Biochemist: The target is the chaperone NapD from Vibrio: MPKNEVHISSLIVHVSPDYLETVKSQINLIDSAEVYGDSPEGKIVVVLETGAHGFITKTIDVINHLPHVLNTVMVYHQIETDLDDVDSNTGKQQSQVEGEV

The starting design is an 85-residue minibinder: SPKIPVVVLKGNNPIPLAAFNEALDNGADEIKVIQIPADADDGAGGDDNDENAIIFTLAELVAALEAHASKPAGRRILDRWKAKQ

Where do they meet?

Structural biologist: Mostly on NapD's strands, where nonpolar I12, V73, M74 and V75 lie among S10, K43, N71 and Y76. The binder covers them with a loop, strands and helices, and its I15 makes a backbone hydrogen bond with target M74. All structures and outcomes here are computed predictions, untested by experiment.

Biochemist: What does I54T+S70K do?

Structural biologist: It is predicted to strengthen binding and becomes the baseline. In the binder's third strand, I54 rests against target N71, whereas threonine hydrogen-bonds to it, as binder Q35 now does too. Loop position 70 has no steady contact either way. A polar partner probably suits N71, though the two substitutions are not tested separately.

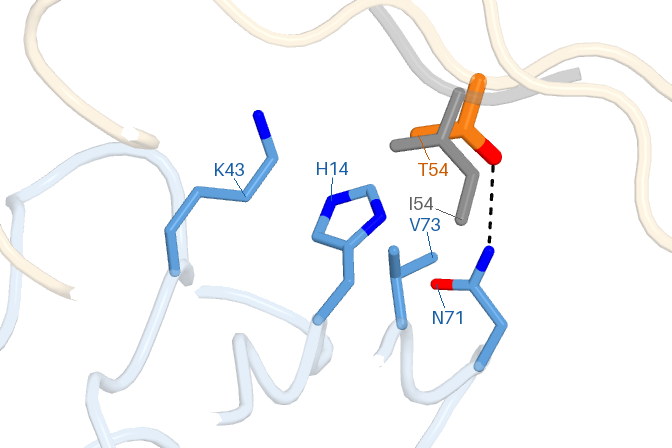
I54T is shown with the old side chain gray, the new one orange, and target H14, K43, N71 and V73 blue. Only one of the repeated predictions is pictured each time, with dashes for its possible hydrogen bonds; the discussion ignores those that don't recur across predictions.

Biochemist: And L17H?

Structural biologist: It is predicted to be neutral, so the baseline stands. Leucine in the first helix packs against target Y76, while histidine only grazes it, suggesting that this contact is dispensable.

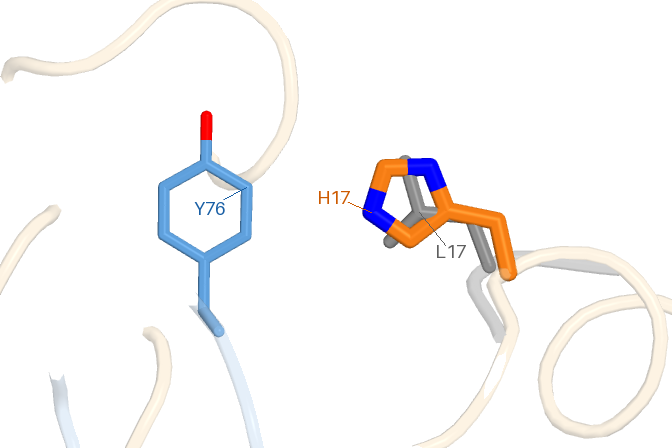
L17H is shown beside target Y76.

Biochemist: How does F56G+A67L fare?

Structural biologist: The modelled interaction gets much weaker, and the pair is dropped. Binder F56, in the third strand, lies against target I12, K43 and V73; glycine retains just a trace of the K43 contact. Leucine at 67, in the second helix, reaches target V47 as well as Y36. The binder shifts, and its Q35 loses the bond to N71. Removing the ring plausibly leaves a hydrophobic gap, but the leucine may share the blame.

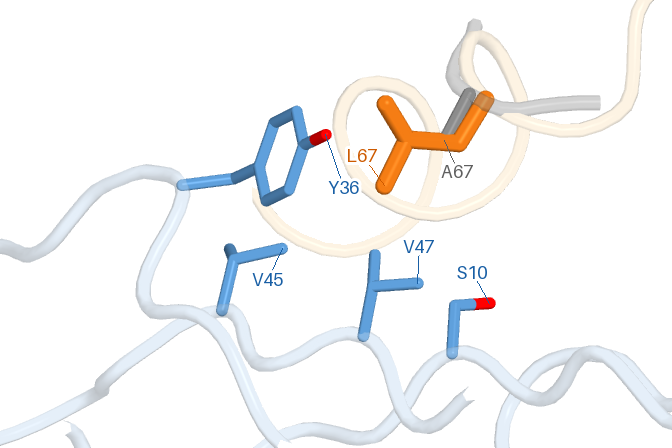
A67L is shown near target S10, Y36, V45 and V47, with the old binder overlaid on the new pose.

Biochemist: What about Q35N+R75L?

Structural biologist: Predicted binding is about the same, and neither is kept. Q35, in the second strand, hydrogen-bonds to target N71 and the T72 backbone and touches V73. The shorter asparagine merely rests on N71. Position 75, in the third helix, has no steady contact before or after. Binder A73 gains target Q78, while binder L17 loses Y76.

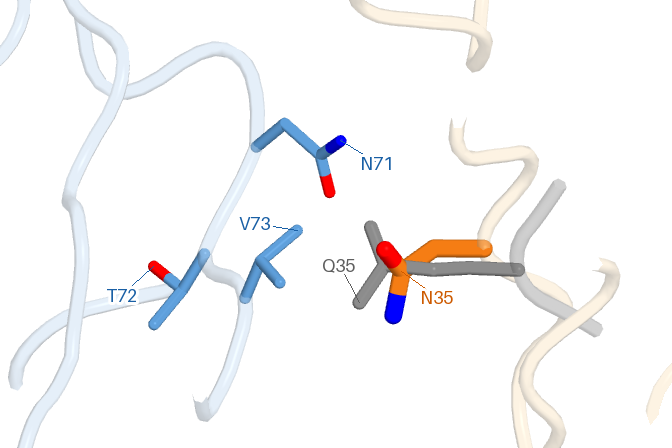
Q35N is shown with target N71, T72 and V73.

Biochemist: And K70Y?

Structural biologist: The modelled interaction hardly changes, so lysine stays. It has no lasting partner from this loop, and tyrosine only brushes target I8, Q78 and E80, apparently too lightly to matter. Binder L61 picks up target I12.

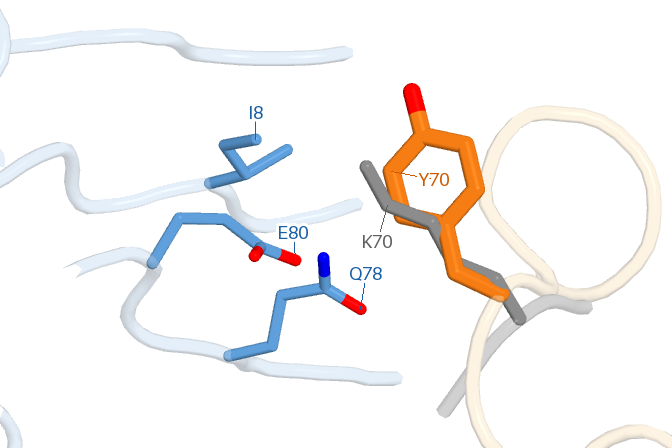
K70Y is shown near target I8, Q78 and E80.

Biochemist: What happens with A64Y?

Structural biologist: It is predicted to destabilize the complex severely and is discarded. Alanine in the second helix sits against target I12 and V75. The mutant cannot be placed reliably, so its contacts are unknown, but tyrosine likely needs more room than exists there.

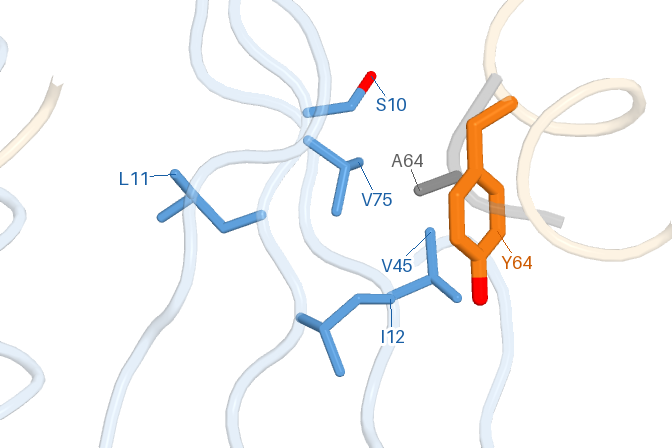
A64Y is shown with target S10, L11, I12, V45 and V75.

Biochemist: How about L65M?

Structural biologist: The prediction is neutral, and leucine remains. From the second helix it packs against target V75 and Y76, which methionine scarcely reaches. Binder L61 gains contact with V75, perhaps compensating.

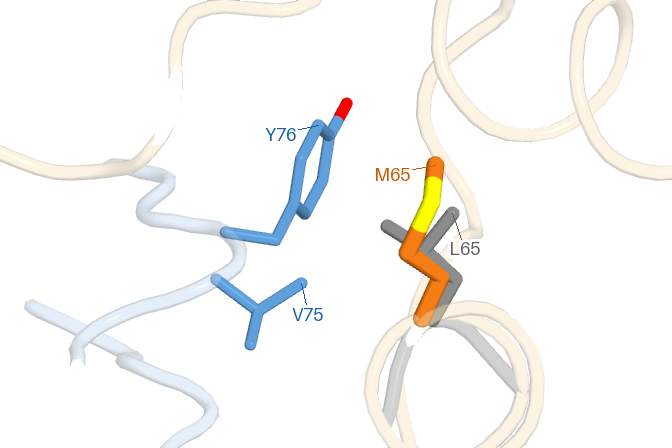
L65M is shown beside target V75 and Y76.

Biochemist: And I55D?

Structural biologist: Predicted binding holds level, leaving the baseline unchanged. Although the binder shifts, both residues hydrogen-bond to target K43 through the third strand's backbone, which may explain the tolerance for such different side chains.

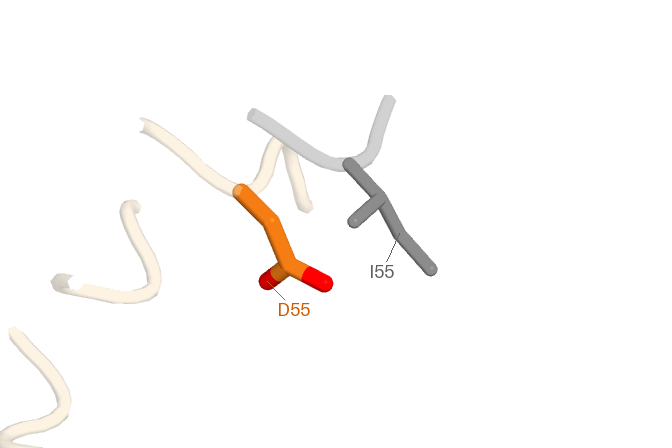
I55D is shown with no target residue near enough to draw.

Biochemist: What does K71D do?

Structural biologist: The modelled interaction gets much stronger, making this mutant the baseline. The loop lysine lies against target Y76 and Q78. Aspartate keeps both contacts and adds a hydrogen bond to Y76 as the binder repositions. A short hydrogen-bond acceptor seems to suit this spot, though the movement may also contribute.

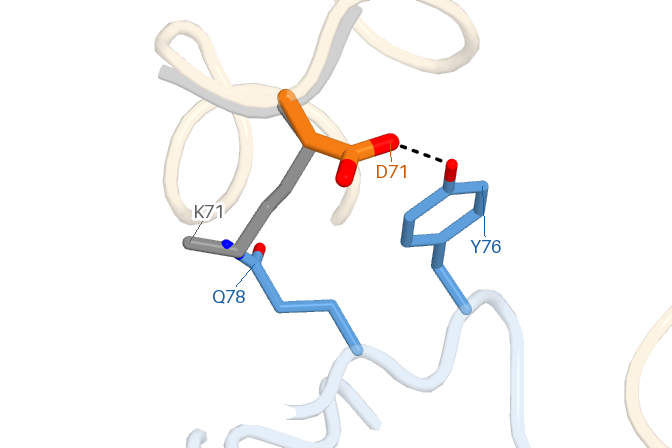
K71D is shown with target Y76 and Q78, the old binder overlaid on the new pose.

Biochemist: What about A64L?

Structural biologist: It is predicted to weaken binding greatly, so alanine stays. In this baseline, A64 touches target I12, V45 and V75 and makes a backbone hydrogen bond to S10. Leucine touches all four but loses that bond. Binder I15 and H68 gain contacts, yet binder E60 stops packing on target K43, and L65 on V75. The extra bulk probably keeps the helix from seating closely.

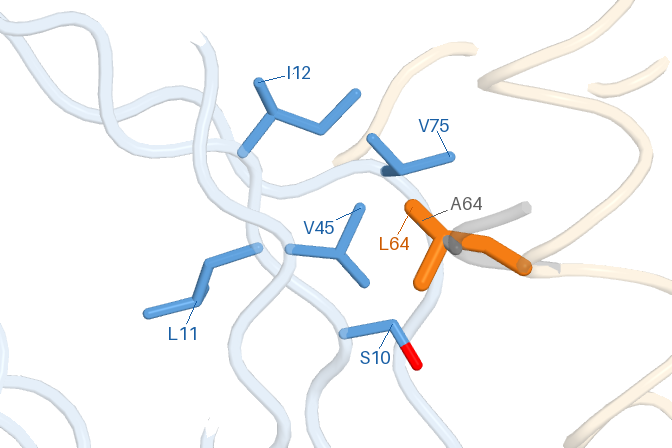
A64L is shown among target S10, L11, I12, V45 and V75.

Biochemist: And N12D+A18S?

Structural biologist: The pair is predicted to be neutral and is not carried forward. Loop residue 12 rests on target I60 as either asparagine or the similarly shaped aspartate. Residue 18, in the first helix, has no steady partner in either form. Binder G74 loses its backbone hydrogen bond to target Y76 without evident cost.

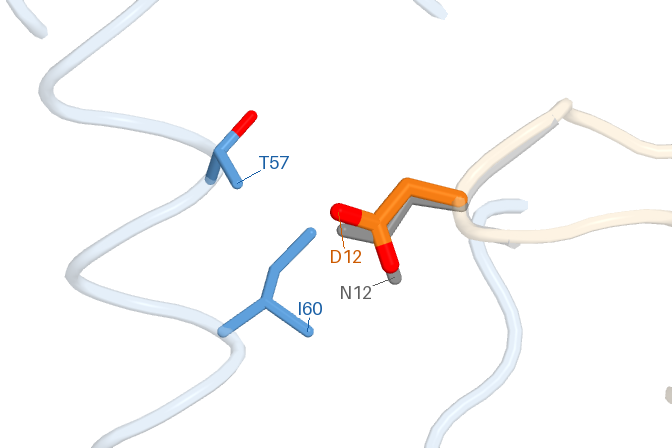
N12D is shown near target T57 and I60, with the old binder overlaid on the new pose.

Biochemist: How does P14Y fare?

Structural biologist: It is predicted to be deleterious, so proline remains. The loop proline contacts target M74; tyrosine also reaches V75, Y76 and H77 and hydrogen-bonds to S9. However, binder N12 trades target I60 for M74, Q35 leaves V73, and G74 loses its bond to Y76. Accommodating the ring may cost more than its contacts repay.

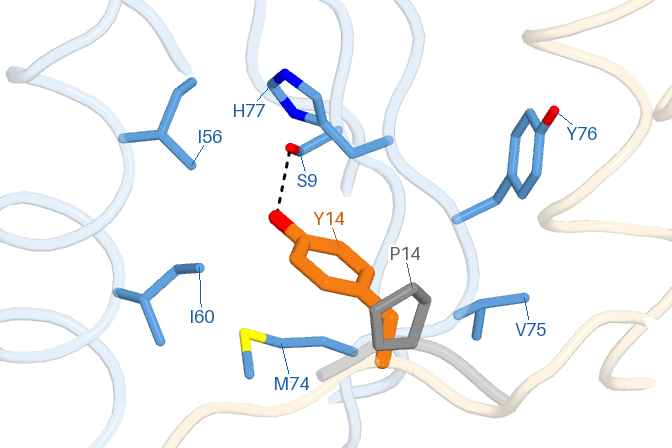
P14Y is shown with target residues including S9, M74, V75, Y76 and H77.

Biochemist: What happens with Q35L+A64H?

Structural biologist: Predicted binding becomes far weaker, and both are rejected. Leucine at 35 touches target N71 and V73 but cannot make glutamine's hydrogen bonds. Histidine at 64 keeps alanine's neighbours, still bonds to target S10 and adds L11. Binder A69 gains target Y76 and K70 forms a salt bridge with E80, while binder L17 and E60 lose packing. Given the other mutants at 64, bulk is the likelier cause, although Q35L is never tested alone.

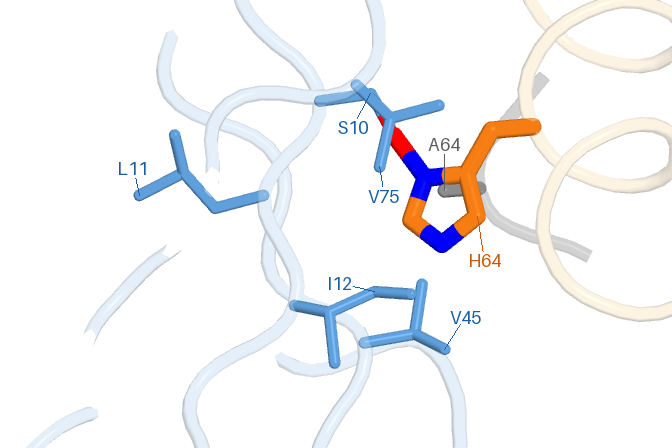
A64H is shown amid target S10, L11, I12, V45 and V75.

Biochemist: And R75T?

Structural biologist: It is predicted to destabilize the complex, so arginine stays. Neither residue holds a steady target contact from the third helix, so direct contacts do not explain this. Elsewhere, binder L17 loses target Y76, Q35 loses V73 and H68 loses a hydrogen bond to Q78, while L61 gains I12. The effect may be indirect.

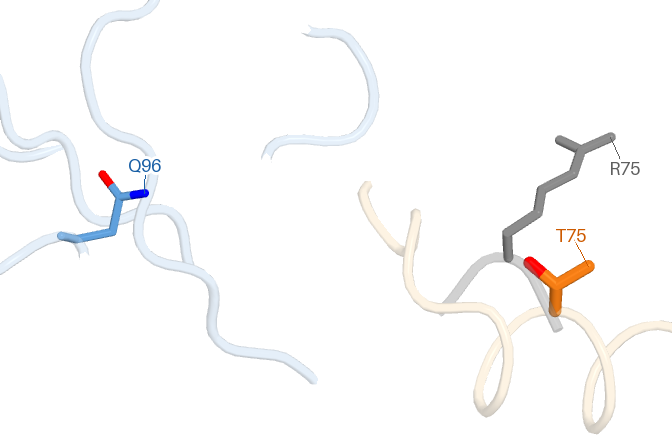
R75T is shown with target Q96.

Biochemist: What about P14A?

Structural biologist: The modelled interaction is essentially unchanged, as is the baseline. Alanine preserves proline's contact with target M74, so a small residue seems sufficient. Binder H68 gains packing on target Q78, and G74 loses its bond to Y76.

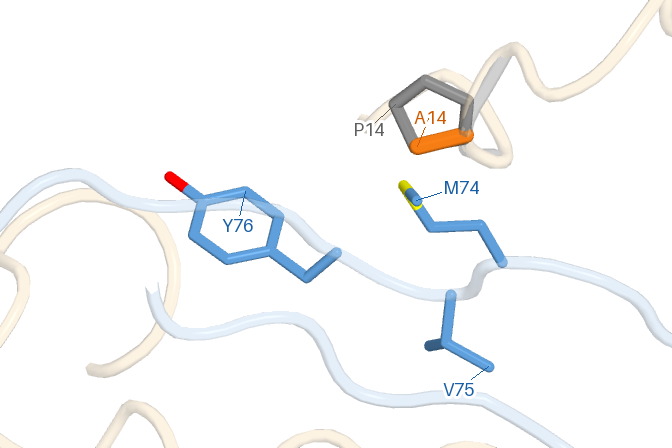
P14A is shown beside target M74, V75 and Y76.

Biochemist: And G74V?

Structural biologist: It is predicted to be beneficial and joins the baseline. Glycine in the third helix makes a backbone hydrogen bond to target Y76; valine packs against that residue instead. Binder T54 gains target H14, while A67 loses Y36 and D71 loses Q78. A nonpolar side chain beside the tyrosine plausibly outweighs those losses.

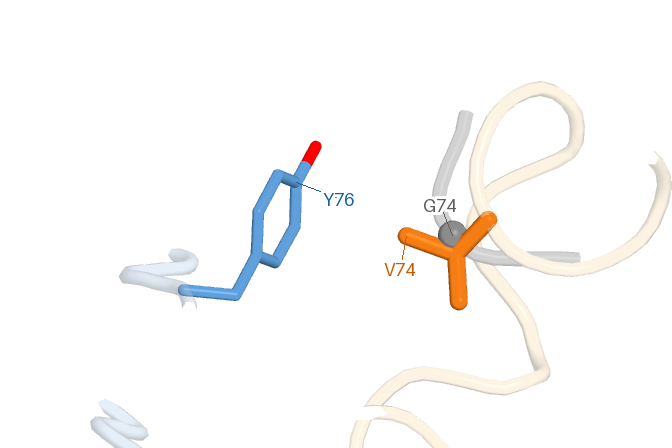
G74V is shown next to target Y76.

Biochemist: Which design comes out best overall?

Structural biologist: The one carrying I54T+S70K+K71D+G74V, predicted to bind far more strongly than the start, with a confidently modelled interface. Its sequence is: SPKIPVVVLKGNNPIPLAAFNEALDNGADEIKVIQIPADADDGAGGDDNDENATIFTLAELVAALEAHAKDPAVRRILDRWKAKQ

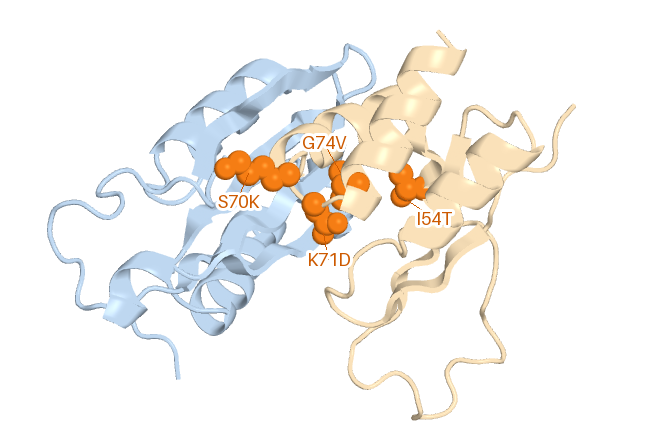
The final complex is shown with the target pale blue, the binder pale orange and the substituted side chains as orange spheres.

Biochemist: So what does NapD want from a binder?

Structural biologist: The predictions favor nonpolar cover for target I12, V73 and V75, supplied by binder F56, I15, F20 and a small A64, with backbone hydrogen bonds to target M74, K43 and S10. Around that, they favor aspartate at 71 and valine at 74 against target Y76, and probably threonine at 54 beside target N71. Binder positions 17, 55, 65 and 70 tolerate the alternatives tried.

Above all, they disfavor bulk at 64. They also argue against tyrosine at 14, threonine at 75 and, less certainly, removing the ring at 56. Extra contacts alone are a poor guide: A64L and P14Y both touch more of the target, yet both weaken predicted binding.